Editing a nanobody against a Lachnospiraceae UPF0102 protein

The starting design was a nanobody that sat across a helix and neighbouring loops of its target, UPF0102 protein SAMN02910298_00493 from Lachnospiraceae. Every structure and effect reported here came from computational prediction of the interface, not from measurement.

Target sequence: MNYRKQGNDFEQLAADYLKNNGMKILKQNFYCKMGEVDIVGKDGDYLVFVEVKYRKNKRTGSAVEAVNYNKKRKISRCADVYMMMNHVSSDTSVRFDVVAIEEGHLSHFKNAFEYIPIC

Starting nanobody: QVQLVETGGGLVQAGGSLRLSCAASGSTLSNYNMGWFRQAPGKEREFVATIFSFGSITYYADSVKGRFTISRDNGKNMVYLQMHSLKPEDTAIYYCAARRPSYSPTGKAEDYWGQGTQVTVSS

Co-folded model of the target and the binder:
């Protein structure tokens, strides 16, 4: 099994779920030099940066609990890049979500973590 | 408060070069993400180039990649846009921006713009 193909399948499942629940998908797999954002979307007035996590089994705990500070910081920097490059106002309401996929269950955690400032 | 003043605009022939400067006052630029944007008459303001405070990482719009170079001199509190191989399509008012987002409910995003400098590229 191609691991990269399996990961893309879960990211697409998350994107389809979010879309079916009212999010407009703006970008999937946004890469920058500091890291990556799996999904960028719009949910009402919010610009949303989504991390998609997959876990094979529930013994390892919640995917929300696994998003560490360094990952949050990298996602925050990618958000800065996205907003600058796309001329998005810095006053835009922004949210960081997690979609966790665990053994056939998909959970969407809105506002799962806060932006990490540059300094 | 940060104040930004652009200079270096003017009239230039196609194929020519210009260097735009953005001087900041009121605060140091070292913690700001800096960028250049441009706006042609009747069009929306568009992204040109950015240089981020973290790692001095740069990004460019596809239309200027390979022709324009953004740089910063934190000691002089300056940001520059070196433009080469200019085309008539580059004609616009060029704006310098300094940005530091805040997504806190009580925080205030910092988004400062200069008044712009005109670049006109003739054939």
């Amino acid at each position: 099994m191609n691991y990269r193909k399996q990961g893309n399948d879960f990211e697409q499942l998350a994107a389809d779920y979010l879309k079916n629940n009212g999010m407009k998908i703006l970008k999937q797999n946004f890469y920058c030099k500091m890291g990556e954002v799996d999904i960028v979307g719009k949910d009402g007035d919010y610009l949303v940066f989504v991390e998609v996590k997959y876990r094979k089994n529930k013994r390892t705990g919640s995917a929300v609990e696994a998003v560490n500070y360094n990952k949050k910081r990298k996602i925050s920097r990618c958000a800065d890049v996205y907003m600058m490059m796309n001329h998005v106002s810095s006053d835009t309401s922004v949210r960081f979500d997690v979609v966790a996929i665990e053994e056939g269950h998909l959970s969407h955690f809105k506002n799962a973590f806060e932006y990490i400032p540059i300094c | 408060q940060v104040q930004l003043v652009e200079t270096g605009g003017g009239l230039v022939q196609a194929g020519g070069s210009l260097r735009l400067s953005c001087a900041a006052s009121g605060s140091t630029l070292s913690n700001y993400n800096m960028g250049w944007f441009r706006q042609a008459p009747g069009k929306e303001r568009e992204f040109v180039a950015t240089i981020f405070s973290f790692g001095s990482i740069t990004y460019y719009a596809d239309s200027v990649k390979g022709r324009f170079t953004i740089s910063r001199d934190n000691g002089k509190n300056m940001v520059y846009l070196q433009m080469h191989s200019l085309k008539p399509e580059d004609t616009a008012i060029y704006y310098c921006a300094a940005r530091r987002p805040s997504y806190s409910p009580t925080g205030k995003a910092e988004d400062y713009w200069g008044q712009g400098t005109q670049v006109t590229v003739s054939s």

Residues were numbered sequentially along each chain, not by an antibody scheme. The binder's framework residues Phe37, Arg45, Phe47 and Trp113 gathered around target Met84, Met85 and His87. In CDR2, Thr50, Phe52 and Phe54 lay along the helix, while Ile57 and Tyr59 met the loop around target Lys33. In CDR3, Arg99 hydrogen-bonded to the backbone of target Val88, Tyr103 rested against target Met83, Val94 and Tyr115, and Ala109 and Asp111 met target Ser90.

Step 1 combined T50K, F54M and I57Y, and ranked far lower than the start. The original residues had touched target Met84, Met34, Arg77 and Lys33, but the variant could not be placed reliably. Putting a charged lysine beside hydrophobic Met84 may have been costly, though the edits were not separated.

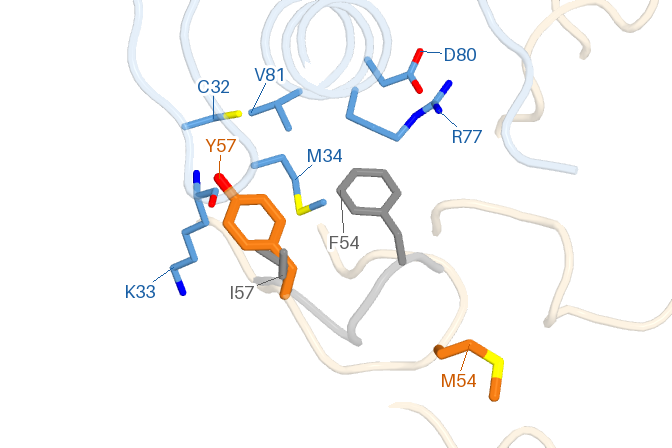
F54M and I57Y laid onto the earlier pose near target Lys33, Met34 and Arg77, with old side chains gray, new ones orange and target residues blue. The close-ups each come from a single predicted structure, whose polar contacts are dashed; the discussion ignores those that don't recur across predictions.

Step 2 made N33R, R99L and A109E, and predicted affinity was far lower. No dependable pose emerged. Leucine could not have reproduced the hydrogen bond from binder Arg99 to the backbone of target Val88, which was one possible cause. The start remained the running best.

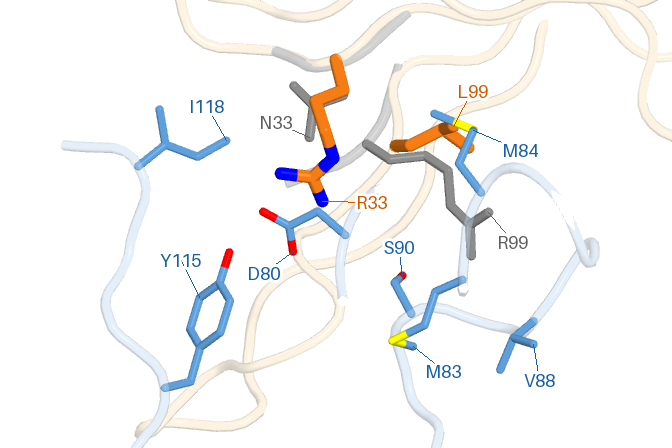
N33R and R99L laid onto the earlier pose near target Asp80, Met84 and Val88.

Step 3, D111L, was predicted to boost binding. The aspartate had hydrogen-bonded to target Ser90, whereas leucine only grazed target His87, Val88 and Ser90. Binder Arg99 gained target Met83, binder Tyr103 traded Met83 for Pro117, and binder Arg45 and Thr50 lost their packing. The hydrogen bond was evidently dispensable, perhaps because it did not repay the cost of drawing a charge out of water. Leu111 was carried forward.

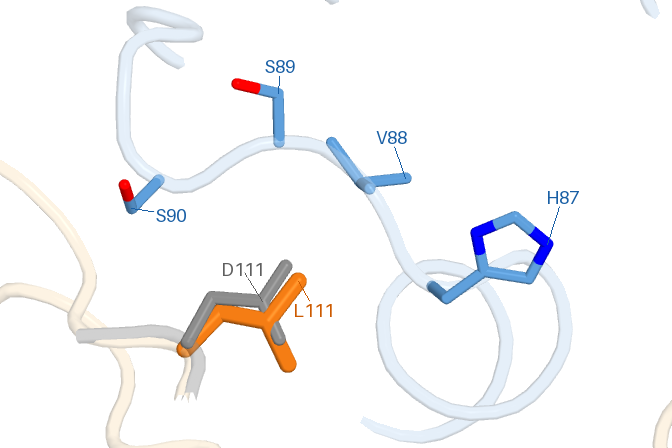
D111L near target His87, Val88 and Ser90, with the old binder laid onto the new pose.

Step 4 introduced T58Q, P105T and E110Y, giving a poorer predicted binder than the running best. Binder position 58 kept its backbone hydrogen bond to target Lys33. Thr105 lost the proline's light touch on target Glu114, Tyr110 brushed target Ser90, and Leu111 gained contacts with target His87 and Ser90. These changes did not explain the drop.

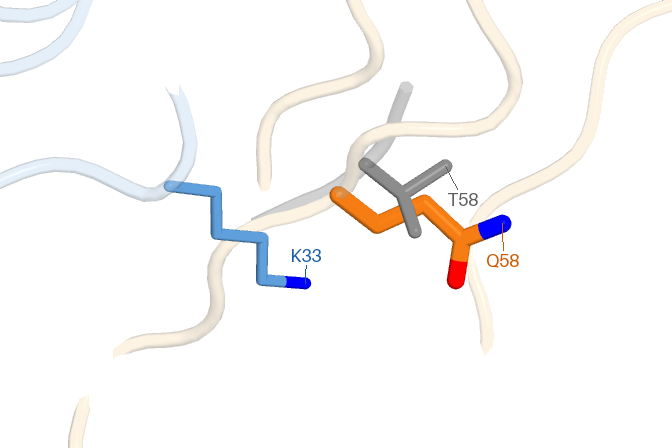
T58Q beside target Lys33.

Step 5, A109G, left predicted affinity about the same. Alanine had leaned on target Ser90, and glycine made a backbone-to-backbone hydrogen bond with it instead. Nearby CDR3 contacts rearranged as well. The methyl group appeared unnecessary, but the edit was not kept.

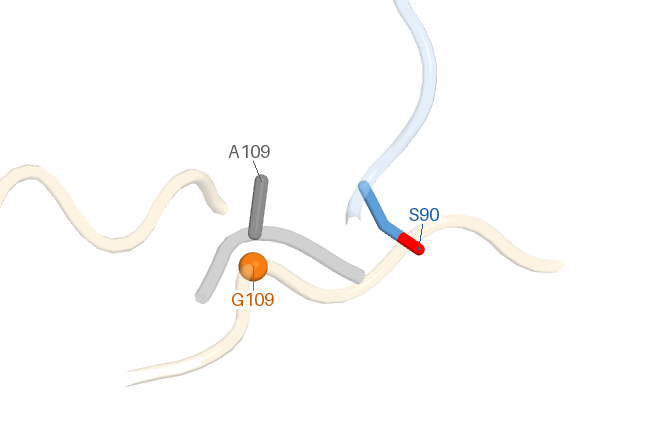
A109G beside target Ser90.

Step 6, I57D, ranked about level with the running best and was set aside. Contact moved from target Met34 to Lys33, without a salt bridge despite the opposite charges. This position did not seem to need a hydrophobic side chain.

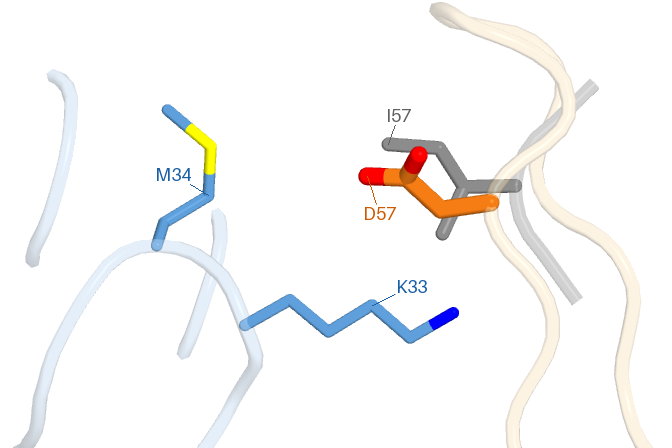
I57D near target Lys33 and Met34.

Step 7 brought together G35R, Y59F and R99K, and was predicted to diminish binding sharply, leaving no trustworthy pose. Phenylalanine lacked the hydroxyl through which binder Tyr59 had bonded to the backbone of target Lys33. Lysine shortened position 99, and Arg35 added bulk and charge near target Met84. Any of these could have contributed.

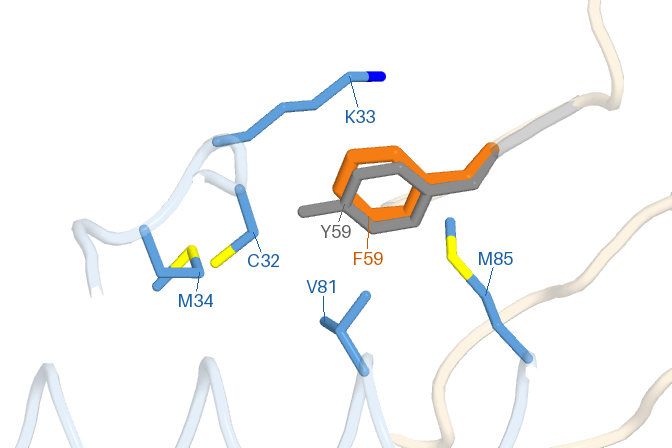
Y59F laid onto the earlier pose near target Cys32, Lys33, Val81 and Met85.

Step 8, with F52M, F54Y and A109G, produced a better predicted binder. Binder Met52 held target Asp80 and Val81 but no longer Met84. Tyr54 had no persistent contact, whereas Phe54 had met target Met34, Arg77 and Ile118, and Gly109 only skimmed target Ser90. The sparser contacts did not account for the gain. Since A109G alone had been neutral, the CDR2 edits probably contributed. All three entered the running best.

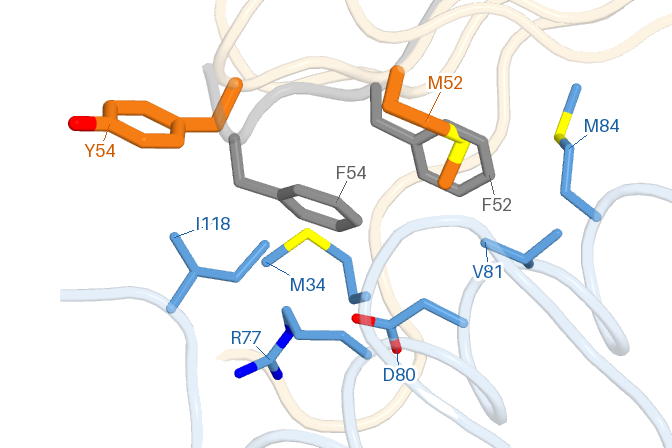
F52M and F54Y near target Met34, Arg77, Asp80 and Val81.

Step 9, A97D, ranked lower. Both side chains made only slight contact with target Met84, but binder Phe37 lost its packing against that methionine. A carboxylate probably suited the edge of this hydrophobic cluster poorly, and Ala97 stayed.

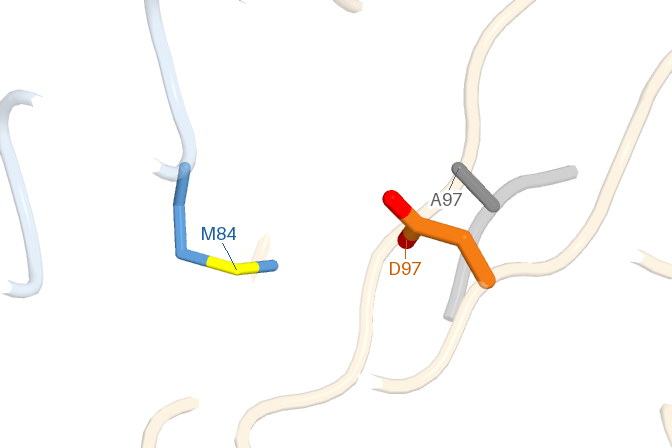
A97D beside target Met84.

Step 10 made N33D, I57S and T106S, and predicted affinity was higher. Binder Asp33 and Ser57 kept their predecessors' contacts with target Met84 and Lys33, respectively, while Ser106 lightly met target Val94 and Tyr115. Elsewhere in the binder, Met52 reached target Met84, Tyr54 hydrogen-bonded to target Arg73, and Ser102 replaced Tyr103 against target Tyr115, although Arg99 lost its bond to target Val88. The benefit may have come from this broader resettling, and no single edit could be credited. The variant became the running best.

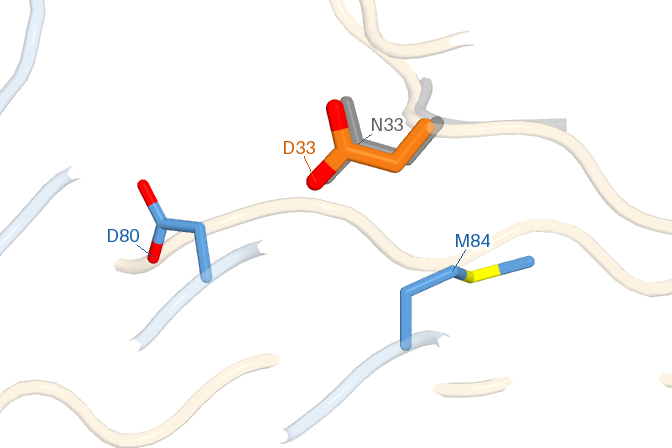
N33D near target Asp80 and Met84.

Step 11 tried D33R, S53F and K108L, and ranked far lower. The new contacts looked attractive: Arg33 formed a salt bridge with target Asp80, Phe53 lay against target Ile118, and Leu108 left target Ser93 for Met83, Val88, Ser90 and Thr92. However, binder positions 33 and 52 stopped packing against target Met84, Tyr54 lost its bond to target Arg73, and Arg99 released target Met83. Those losses may have outweighed the additions.

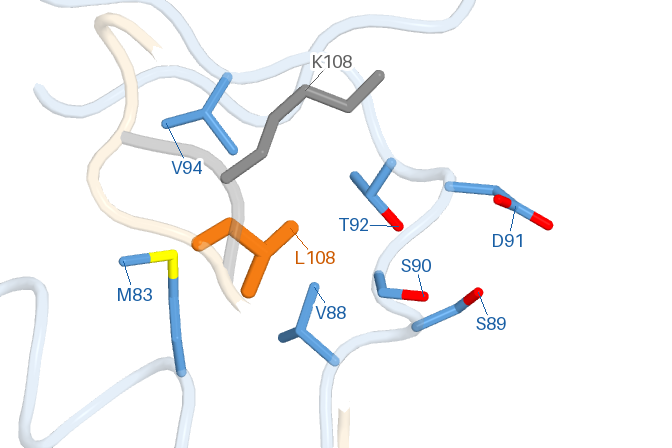
K108L near target Met83, Val88, Ser90 and Thr92.

Step 12 combined G35F, Y54D and S102A into a much poorer predicted binder with no reliable placement. Asp54 removed a ring that had covered target Met34, Arg77 and Ile118, and Ala102 altered a contact with target Tyr115. Phe35 may also have crowded target Met84. Adding an acid near the target's arginines did not rescue the combination.

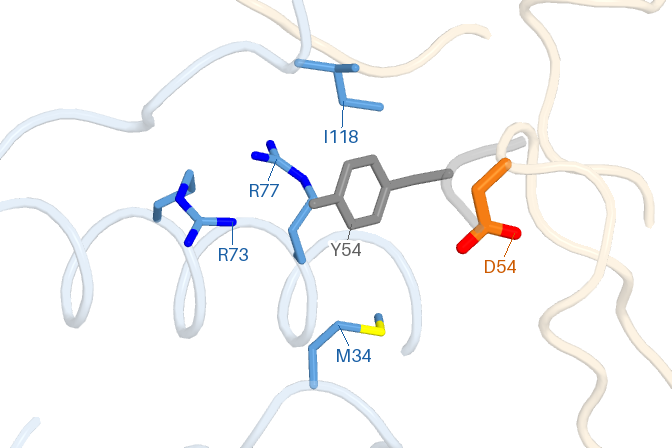
Y54D laid onto the earlier pose near target Met34, Arg73, Arg77 and Ile118.

Step 13, with D33W, S57E and A97Q, was predicted to diminish binding greatly, and its pose was uncertain. Binder positions 33 and 97 had both bordered target Met84, and both grew larger. Because an acid at position 57 had been tolerated in step 6, crowding around that methionine seemed the likelier cause.

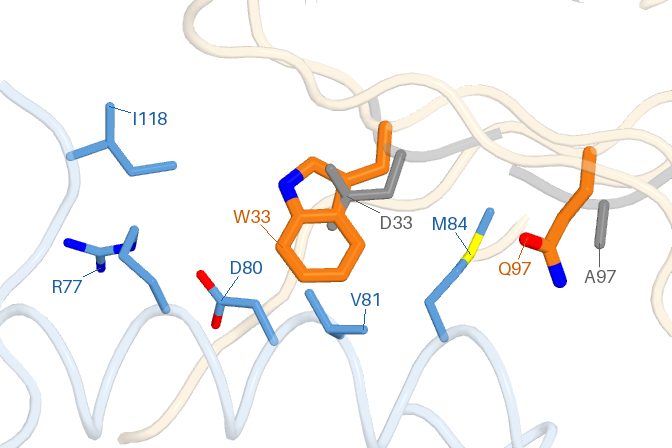
D33W and A97Q near target Asp80, Val81 and Met84.

Step 14 introduced Y54S, Y59Q and S106D, and predicted affinity was lower. Binder Ser54 only brushed the surface its ring had covered. Gln59 bonded to the backbone of target Tyr31 in place of Lys33, and Asp106 remained marginal. Binder Thr58 also lost its bond to Lys33, and Met52 left target Met84. A new salt bridge from binder Arg99 to target Asp80 apparently could not offset the reduced CDR2 contact.

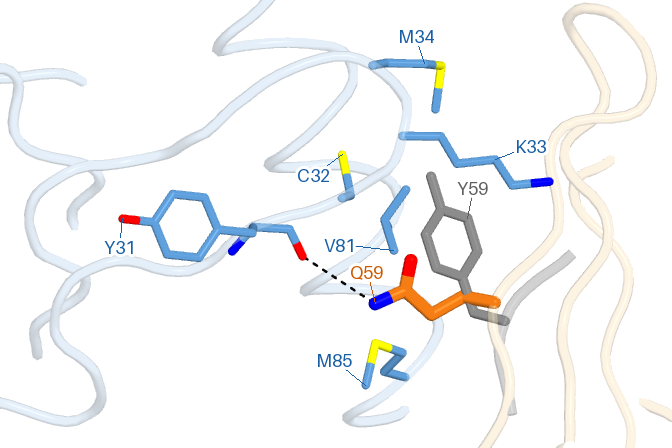
Y59Q near target Tyr31, Cys32, Lys33 and Val81.

Step 15, S102Y, made little difference to the ranking. Serine had contacted target Tyr115, and the ring added target Met83 and Val94, while binder Arg99 recovered its bond to target Val88. In exchange, binder Pro105 lost its contact with target Glu114 and its backbone hydrogen bond with Tyr115. Gains and losses seemed to cancel, and Ser102 stayed.

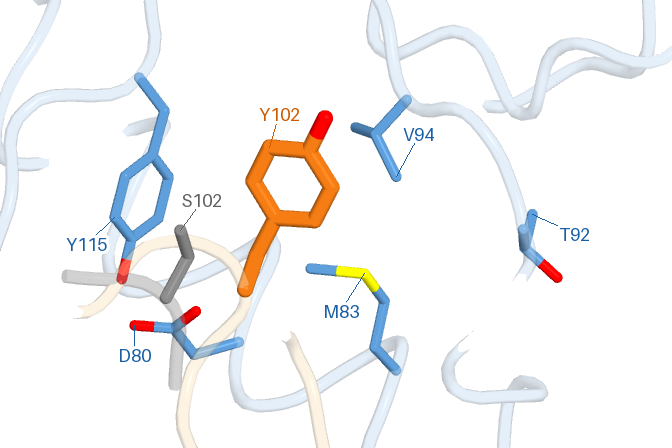
S102Y near target Met83, Val94 and Tyr115.

Step 16 made D33I, Y59L and P101I, and ranked far lower, without a credible pose. The replaced residues had contacted target Met84, the Lys33 loop and Ile118, respectively. Losing the tyrosine's hydrogen bond, releasing the proline's restraint on CDR3 or putting a branched side chain at position 33 could each have mattered.

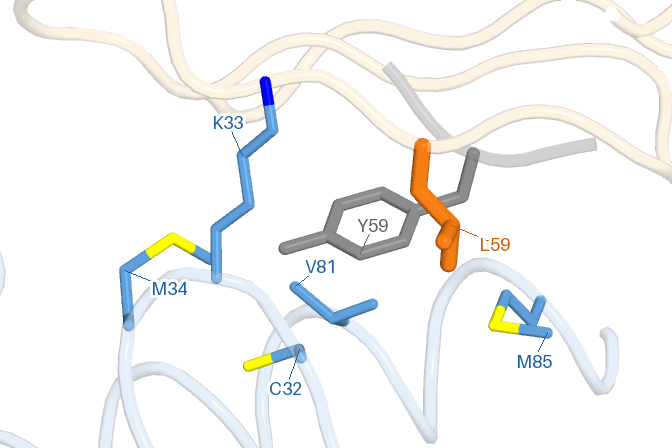
Y59L near target Cys32, Lys33 and Val81.

Step 17, with G35Y, G107A and K108R, gave a far poorer predicted binder whose position could not be settled. Binder Gly35 had lain close to target Met84, Gly107 close to target Met83, Val94 and Tyr115, and Lys108 against target Ser93. Every enlargement of position 35 had now accompanied a large drop, suggesting little room there, though other edits were always present.

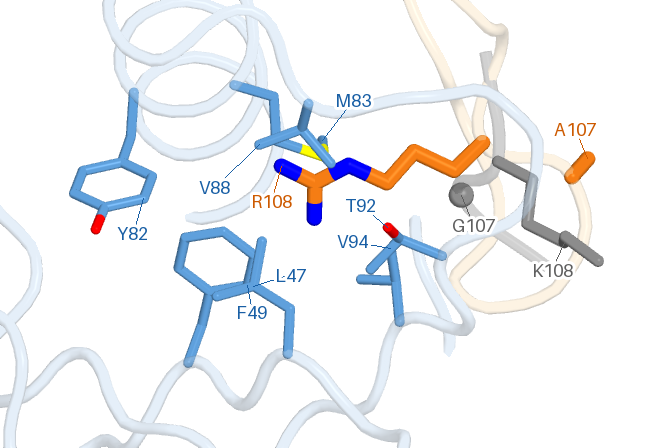
G107A and K108R laid onto the earlier pose near target Met83, Val88, Thr92 and Val94.

Step 18 combined T50L, R99F and S102D, and predicted affinity was much lower. Binder Leu50 and Phe99 both contacted target Met84, but the pose shifted and Asp102 only grazed target Tyr115 and Pro117. Despite some new contacts, binder Met52 left target Asp80, and the hydrogen bonds to target Arg73 and Tyr115 disappeared. Extra hydrophobic bulk at the centre may have displaced the edges of the interface.

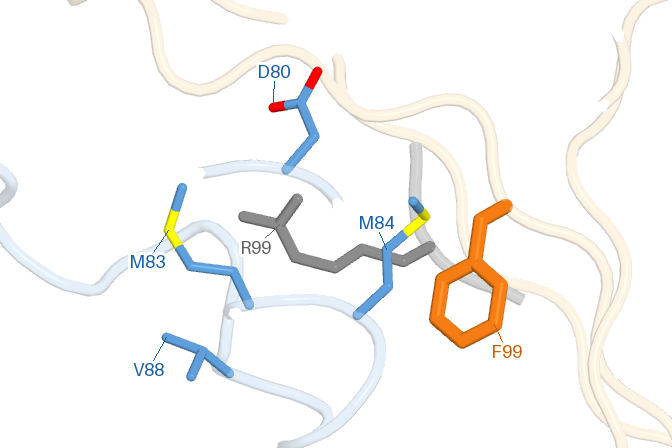
R99F near target Asp80, Met83, Met84 and Val88.

The best design overall came from step 10. It carried N33D, F52M, F54Y, I57S, T106S, A109G and D111L, ranked far higher than the start and had a confidently predicted interface.

Final nanobody: QVQLVETGGGLVQAGGSLRLSCAASGSTLSNYDMGWFRQAPGKEREFVATIMSYGSSTYYADSVKGRFTISRDNGKNMVYLQMHSLKPEDTAIYYCAARRPSYSPSGKGELYWGQGTQVTVSS

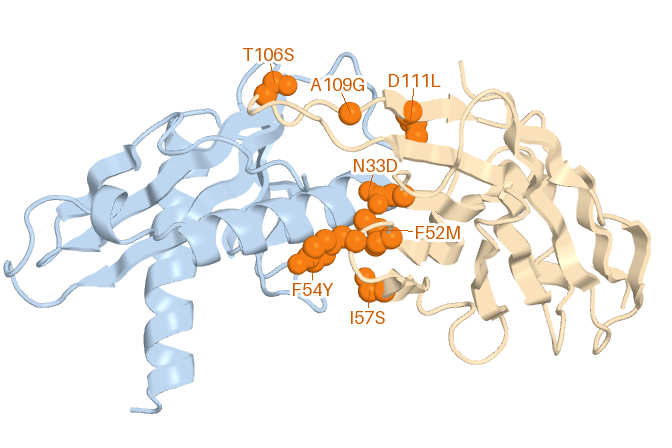
The final complex, with the target pale blue, the binder pale orange and side chains that differ from the start as orange spheres.

The predictions favored a binder fitted closely around target Met84, Met85 and His87. The framework aromatics Phe37, Phe47 and Trp113, which were never edited, covered this patch together with binder Asp33, Met52, Arg99 and Leu111. Single edits gave the firmest evidence: leucine was preferred to aspartate at binder position 111, and alanine to aspartate at 97.

Around that centre, the favored binder used Tyr54 to cover target Met34, Arg77 and Ile118 and bond to Arg73, and Tyr59 to reach the backbone of target Lys33. Both sites appeared to suit a ring bearing a hydroxyl. Backbone hydrogen bonds from binder Thr58 and Pro105 held target Lys33 and Tyr115. There was more freedom at binder position 57, which accepted isoleucine, aspartate or serine, at 102, which accepted serine or tyrosine, and at 109, which accepted alanine or glycine.

The predictions disfavored designs that enlarged binder Gly35 or Thr50, put arginine or a hydrophobic residue at 33, or replaced Tyr59, Arg99 or the ring at 54, although all of that evidence came from combined edits. New salt bridges and added packing brought no predicted benefit when the fit around target Met84 and the hydrogen bonds at the edges were given up for them.